Engineer: What surface does the binder cover?

Analyst: A mostly helical face of a WXG100 family type VII secretion target. All structures and outcomes here come from comparing computed models, not from measurement.

Engineer: The target sequence is: MVPDSSAPLPQVRSVGCDEAAAALTAYRRDAGTSHSGQAAAAQQTYRDLMGAALNAQGAVGAKIRRLAAEFQELNFRLTGMTGGDPNQVIADINTDVAEFNRLCAFG

The starting antibody Fv, numbered sequentially along each chain, is: VH: QVQLVQSGAEVKKPGASVKVSCKASGYTFTDYSLNWMRQAPGQGLEWMGWIRTYSGRKTYADKFQGRVTFTLDTSISTAYMELSRLRSDDTAVYYCARSRYSGTPNEYWGQGTLVTVSS VL: DVVMTQSPLSLPVTLGQPASISCRSSQSLLDHFGKIQLHWYLQKPGQSPQLLIYLVSNRASGVPDRFSGSGSGTDFTLKISRVEAEDVGVYYCMQGLHTPFTFGQGTKLEIK

In silico complex, binder last:
Amino acid sequence: MVPDSSAPLPQVRSVGCDEAAAALTAYRRDAGTSHSGQAAAAQQTYRDLMGAALNAQGAVGAKIRRLAAEFQELNFRLTGMTGGDPNQVIADINTDVAEFNRLCAFG
Amino acid sequence: QVQLVQSGAEVKKPGASVKVSCKASGYTFTDYSLNWMRQAPGQGLEWMGWIRTYSGRKTYADKFQGRVTFTLDTSISTAYMELSRLRSDDTAVYYCARSRYSGTPNEYWGQGTLVTVSS
Amino acid sequence: DVVMTQSPLSLPVTLGQPASISCRSSQSLLDHFGKIQLHWYLQKPGQSPQLLIYLVSNRASGVPDRFSGSGSGTDFTLKISRVEAEDVGVYYCMQGLHTPFTFGQGTKLEIK
């Protein structure tokens, strides 16, 4: 049996990728359907992403910090601390999660 | 009631620019996003990008990055798409379409603007 | 870019008979908030496209209930239970998650 030498080598993901991905996964697991559950999960995701960003660099670090700010704003809109439709922030989060996954994939 | 009315057909030479307008009525302009698509004669639909009218955040398809610019005049509920350095393969019907904040689905479409690029 | 593949590309149908169009995405369309960003449009001859089905299975306003959408994973289906003459046109699926947003090639439905 000959190993497939054409397979891509595993790459070390950028610093912060694994921790940020875990935070994003936890949001989806914990938020539920109520505004209060979503707001609580958004705040926790903000904190976890800020942690993941501490040592993150370059495009990955910038994306993690942007996602953190977006989850903080989602909490603010869900709790009424700021005005605006939470769905505007949700749309931006979806865009930025897709890009984050691309930046961190297989890395 | 919701309407997106686009500017008229244009004929351009290669290397020129075109600016297509999309005037919205029947809703609060800044509550929805706008997308731009095109359709070459006899071909399918191609997404060019979107702009969130609330925040001005834009995303251009990579293919058009550097050649396309989206602008707004919110005082007259109008969006603009400018495509520069035109080539013959830019000949298409260009559409604006309204969507909720995610950029899709595209609920209402303008009537289309034919841009013909020929030497 | 996410490739959206439609089948068939040409669909001649007898009036009153069912029709089915498939659409396959090269990537998952599930967004972070649990929505599958797959939509269907109809472009009737000489007209702009119109939204038909959004988020896999929701009919847009004014769309008759003979149209239905379904799917899971990366495989999606649009069904027409009984084709009428007004259903003639080109049907497109579209993914709305990964920029650039992309359309299928189109399925031209004709009455035979």

Would you expect glutamine, tryptophan and valine in place of heavy-chain Arg52, Tyr101 and Ser102 to destabilise the complex?

Analyst: Yes, it is likely destabilised. Neither this design nor the start docks reliably, so contacts cannot explain why. The start remains the working design.

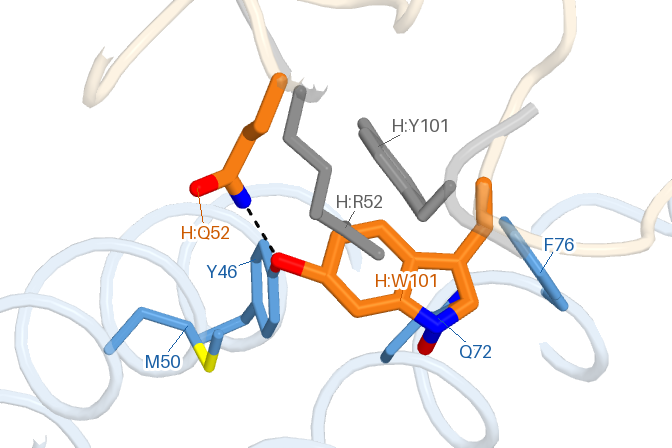
Tryptophan and glutamine in place of heavy-chain Tyr101 and Arg52, with the old binder overlaid on the new pose, old side chains gray, new ones orange, and target Tyr46, Met50, Gln72 and Phe76 blue. In every panel, a dashed line is a polar contact in that particular model; the text goes by what most predictions agree on, which may be fewer bonds.

Engineer: Is binding preserved with glutamine in place of light-chain Leu30?

Analyst: No, predicted binding is reduced. This makes CDR-L1 more polar, but the pose stays too uncertain to interpret.

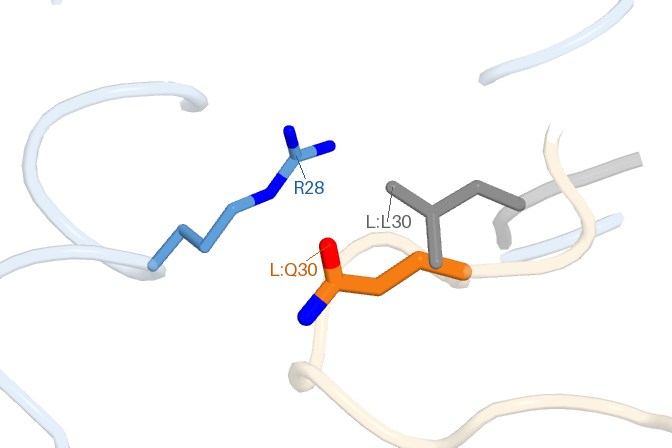
Glutamine in place of light-chain Leu30, with target Arg28.

Engineer: Where does a design land with serine and lysine in place of heavy-chain Arg52 and Ser102, plus isoleucine in place of light-chain Phe33?

Analyst: Below the start in the predictions. It also lacks a dependable pose, and no single replacement can be blamed.

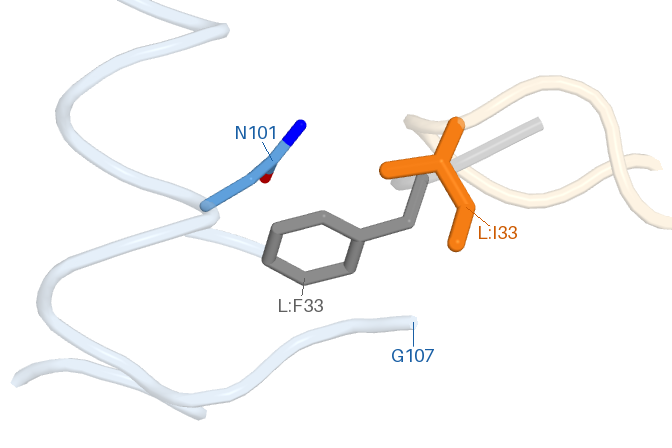
Isoleucine in place of light-chain Phe33, overlaid, with target Asn101 and Gly107.

Engineer: Is isoleucine in place of heavy-chain Arg100, with asparagine and phenylalanine in place of light-chain Asp31 and His32, an upgrade?

Analyst: Yes, a large predicted upgrade, and it becomes the working design. A well-defined pose appears. In CDR-L1, Phe32 nestles against target Leu24, Tyr27, Arg28, Phe71, Ile93 and Val97, and makes a backbone hydrogen bond to target Asn94, which light-chain Asn31 also touches. That largely hydrophobic patch plausibly suits phenylalanine better than polar histidine. Heavy-chain Ile100 has no lasting contact, but the replacements arrive together, so the credit cannot be divided.

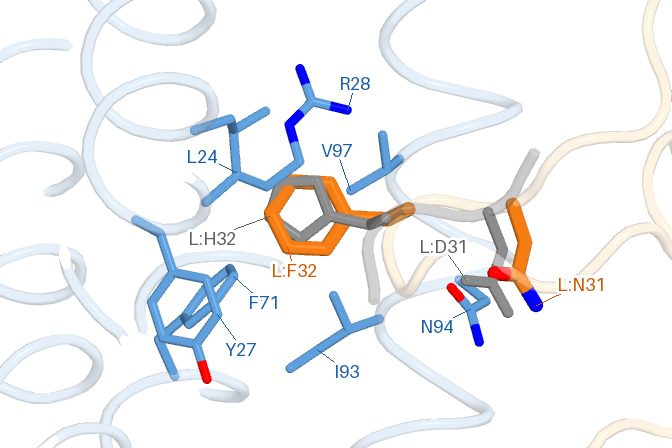
Phenylalanine and asparagine in place of light-chain His32 and Asp31, with target Leu24, Tyr27, Phe71 and Asn94.

Engineer: Does binding go down with isoleucine in place of heavy-chain Leu34?

Analyst: No, it is expected to stay level. Neither side chain engages the target from this CDR-H1 position. Heavy-chain Tyr101 gains contact with target Ala91 without clear benefit, so leucine stays.

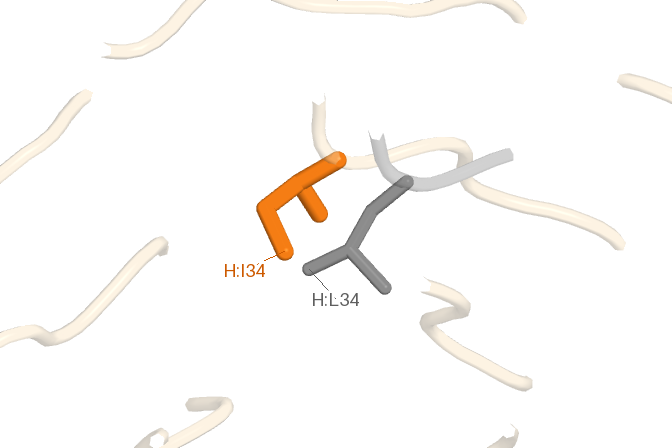
Isoleucine in place of heavy-chain Leu34, with no target residue nearby.

Engineer: Would tyrosine in place of light-chain Asn31 destabilise the complex?

Analyst: Yes, likely by a lot. Asparagine rests against target Asn94, whereas tyrosine leaves no reliable pose. The ring may be too bulky there.

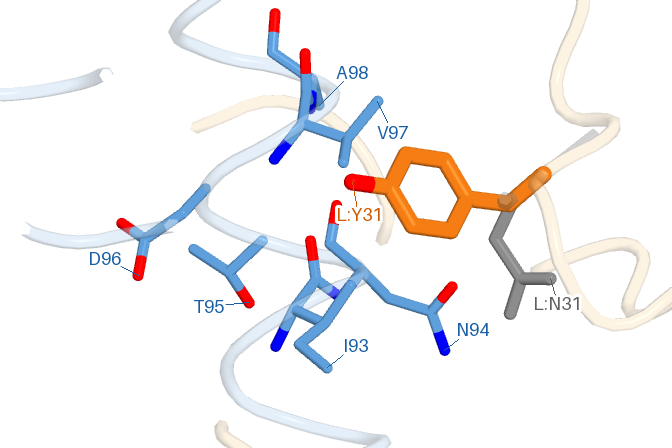
Tyrosine in place of light-chain Asn31, overlaid on the earlier pose, with target Ile93 through Ala98.

Engineer: Is binding preserved with leucine in place of heavy-chain Asn106?

Analyst: Preserved and improved, by prediction, so leucine joins the working design. Neither residue at this CDR-H3 position holds a steady contact with the target, leaving the gain unexplained.

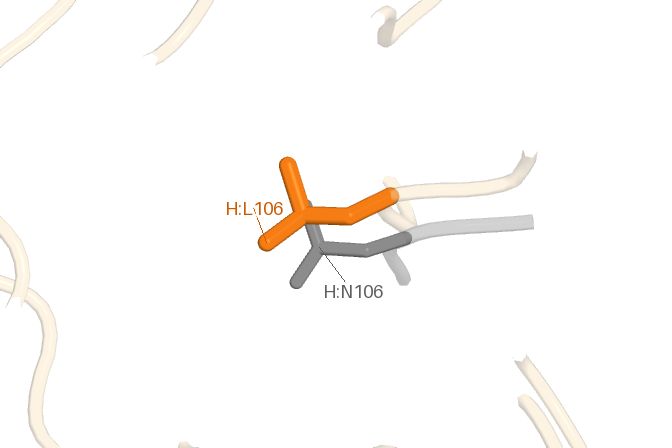
Leucine in place of heavy-chain Asn106, with no target residue nearby.

Engineer: Where does asparagine in place of heavy-chain Tyr101 land, combined with asparagine and histidine in place of light-chain Thr99 and Phe101?

Analyst: On par in the predictions, and it is not carried forward. The tyrosine hydrogen-bonds to target Asp85 and lies against Asn87, Gln88 and Ala91, while its successor only grazes Asn87 and Ala91. In CDR-L3, position 101 loses target Thr95, light-chain Leu97 loses target Asn94, and light-chain Asn99 brushes target Glu99. The thinner contacts do not explain the level result.

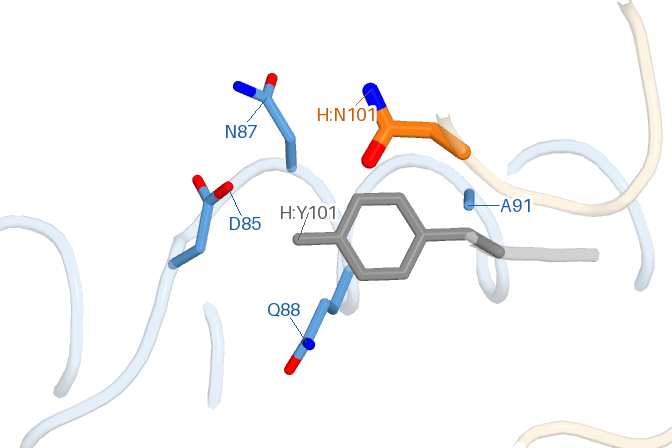
Asparagine in place of heavy-chain Tyr101, with target Asp85, Asn87, Gln88 and Ala91.

Engineer: Are tryptophan, valine and glycine in place of heavy-chain Arg52, Tyr101 and Ser102 an upgrade?

Analyst: No, a steep predicted downgrade, with no settled pose. The arginine, in CDR-H2, leans on target Gln88 and forms a salt bridge with Asp92. Tryptophan cannot supply that charge, though the CDR-H3 replacements may also contribute.

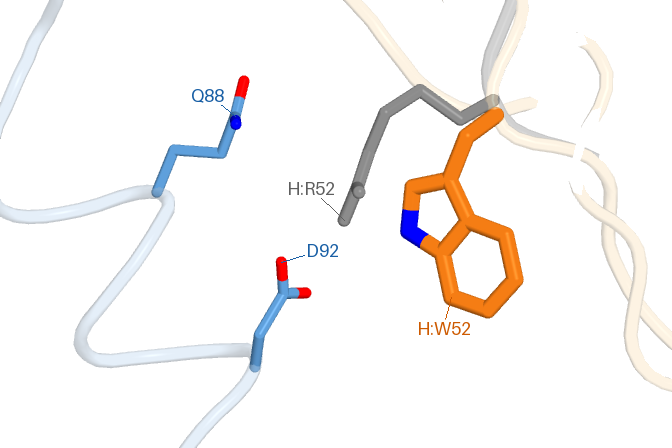
Tryptophan in place of heavy-chain Arg52, overlaid on the earlier pose, with target Gln88 and Asp92.

Engineer: Does binding fall with aspartate in place of heavy-chain Ser102?

Analyst: Yes, modelled binding falls sharply. Serine skims target Ala91, Asp92 and Thr95, and aspartate only Ala91. Light-chain Leu97 and Phe101 also lose their respective contacts with target Asn94 and Thr95. Repulsion from target Asp92 may shift the binder.

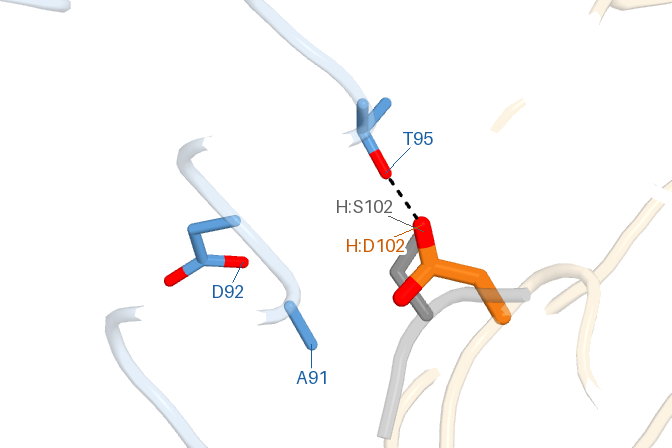
Aspartate in place of heavy-chain Ser102, with target Ala91, Asp92 and Thr95.

Engineer: Would you expect leucine in place of light-chain Gln37 to destabilise the complex?

Analyst: Yes, probably severely. Glutamine's faint contact with target Asn94 disappears, as does the backbone hydrogen bond from light-chain Phe33 to that residue. The polar amide may help position CDR-L1 in a way leucine cannot.

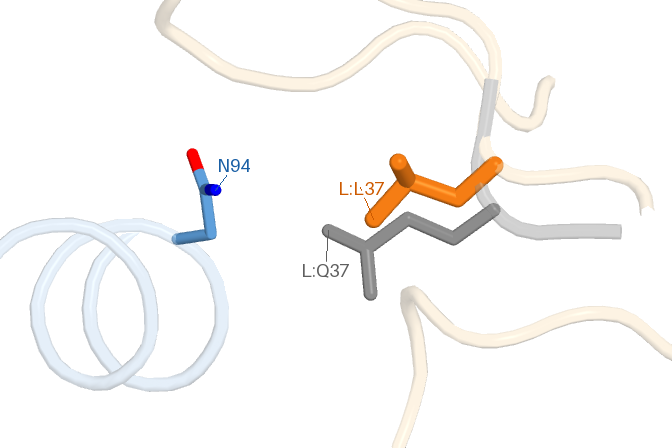
Leucine in place of light-chain Gln37, with target Asn94.

Engineer: Is binding preserved with histidine in place of light-chain Asn31?

Analyst: No, computed binding is greatly reduced, and the pose becomes uncertain. Together with the tyrosine result, this suggests that the space beside target Asn94 suits a small amide better than a ring.

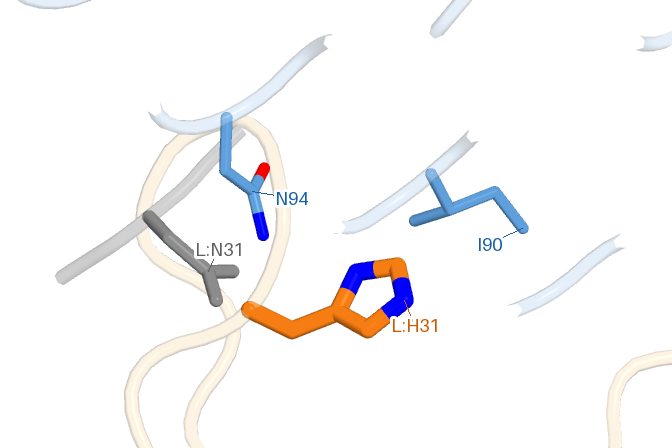
Histidine in place of light-chain Asn31, with target Ile90 and Asn94.

Engineer: Where does tyrosine in place of light-chain Phe33 land?

Analyst: Far below the working design in the predictions, without a trustworthy pose. Phenylalanine sits against target Tyr27, Ile90, Ile93 and Asn94. Tyrosine adds only a hydroxyl, which may crowd this site or be buried without a partner.

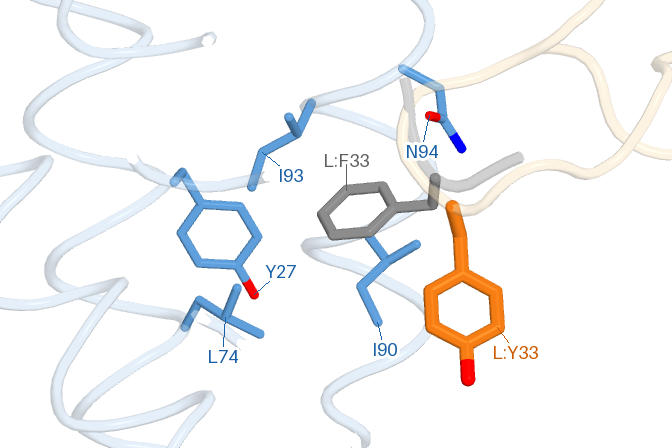
Tyrosine in place of light-chain Phe33, overlaid on the earlier pose, with target Tyr27, Leu74, Ile90 and Ile93.

Engineer: Is asparagine in place of heavy-chain Tyr101 an upgrade by itself?

Analyst: No, more of a predicted sidegrade, so tyrosine stays. Asparagine keeps the hydrogen bond to target Asp85 but gives up the ring's packing. New hydrogen bonds may compensate: a backbone one between heavy-chain Thr30 and target Gln88, and another between heavy-chain Tyr54 and target Asp92.

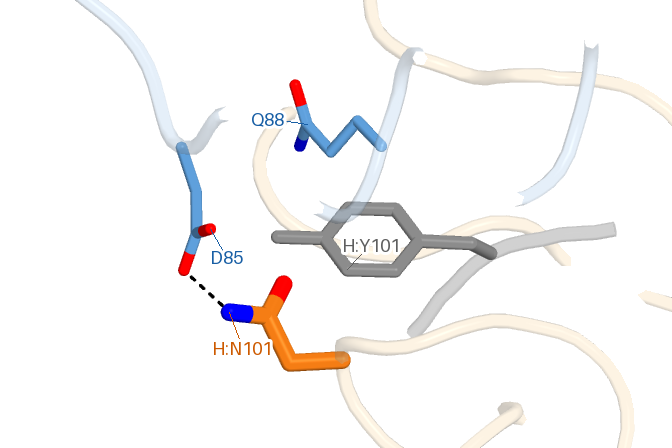
Asparagine in place of heavy-chain Tyr101, overlaid, with target Asp85 and Gln88.

Engineer: Does binding drop with alanine in place of heavy-chain Tyr101, plus valine and tyrosine in place of light-chain Phe32 and Phe101?

Analyst: Yes, it is predicted to drop steeply, and the docking becomes unreliable. Valine probably covers too little of the hydrophobic patch around target Phe71, but its effect cannot be separated from the others.

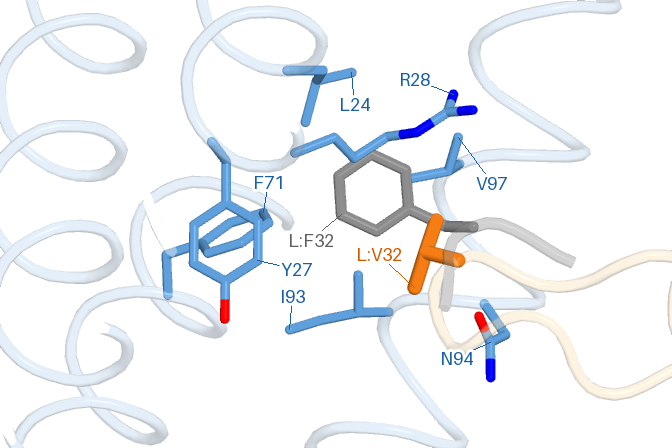
Valine in place of light-chain Phe32, overlaid on the earlier pose, with target Leu24, Tyr27, Phe71 and Val97.

Engineer: Would tyrosine in place of light-chain Phe32 destabilise the complex?

Analyst: Yes, a large destabilisation is likely, with no clear pose left. As at the neighbouring position, being aromatic seems insufficient. A hydroxyl among target Leu24, Phe71, Ile93 and Val97 could be costly to bury.

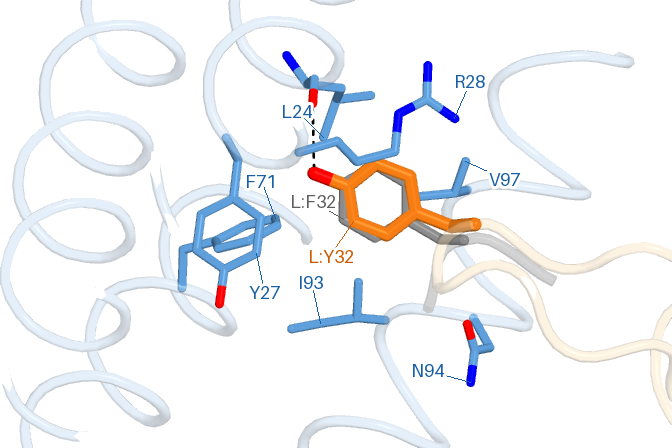
Tyrosine in place of light-chain Phe32, with target Leu24, Phe71, Ile93 and Val97.

Engineer: Is binding preserved with histidine and glutamine in place of heavy-chain Arg52 and Arg57, plus glutamine in place of light-chain Phe101?

Analyst: No, predicted binding is much reduced and the pose is unresolved. Heavy-chain Arg57 forms salt bridges with target Glu70, Asp92 and Asp96, despite the like charge of target Arg66 nearby. Removing both arginines plausibly leaves that acidic cluster unpaired, though losing the ring against target Thr95 could contribute.

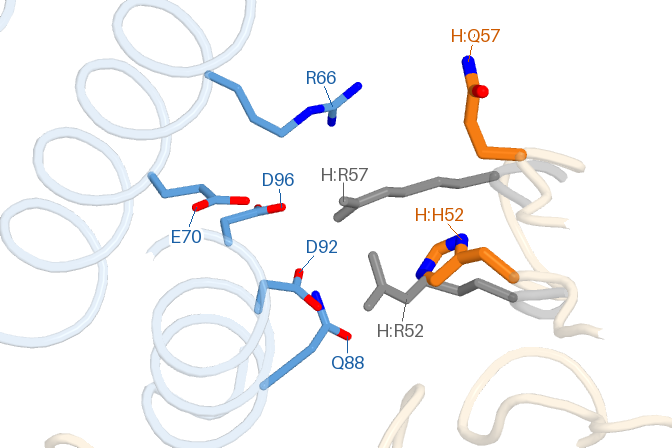
Glutamine and histidine in place of heavy-chain Arg57 and Arg52, overlaid on the earlier pose, with target Glu70, Asp92 and Asp96.

Engineer: Which design is best overall?

Analyst: The one carrying heavy-chain Ile100 and Leu106 with light-chain Asn31 and Phe32. It is predicted to be far better than the start, with a confidently modelled interface. Its sequence is: VH: QVQLVQSGAEVKKPGASVKVSCKASGYTFTDYSLNWMRQAPGQGLEWMGWIRTYSGRKTYADKFQGRVTFTLDTSISTAYMELSRLRSDDTAVYYCARSIYSGTPLEYWGQGTLVTVSS VL: DVVMTQSPLSLPVTLGQPASISCRSSQSLLNFFGKIQLHWYLQKPGQSPQLLIYLVSNRASGVPDRFSGSGSGTDFTLKISRVEAEDVGVYYCMQGLHTPFTFGQGTKLEIK

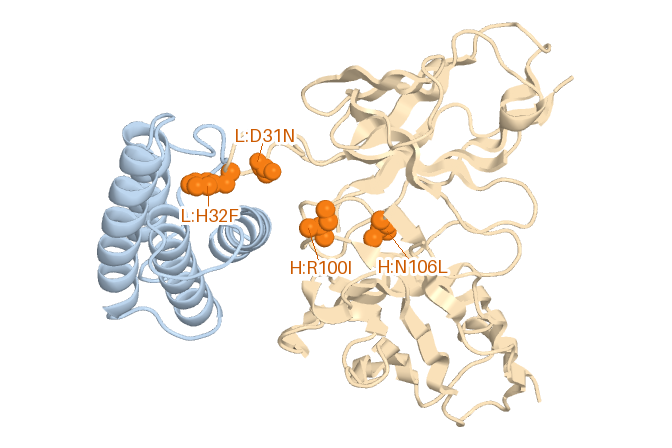
The whole final complex, with the target pale blue, the binder pale orange and side chains that differ from the start as orange spheres.

Engineer: What does this target want from a binder?

Analyst: The predictions favour phenylalanines at light-chain 32 and 33 against the hydrophobic patch around target Tyr27 and Ile93. Beside target Asn94, they favour the amides of light-chain Asn31 and Gln37. Heavy-chain Arg52 and Arg57 pair with the acidic cluster around target Asp92, although neither is replaced alone. Light-chain Leu97 and Phe101 add nonpolar contacts, and heavy-chain 101 accepts tyrosine or asparagine, both able to hydrogen-bond to target Asp85. Leucine is preferred at heavy-chain 106 despite having no steady contact.

They disfavour rings at light-chain 31, hydroxyls on the paired phenylalanines, leucine at light-chain 37 and negative charge at heavy-chain 102.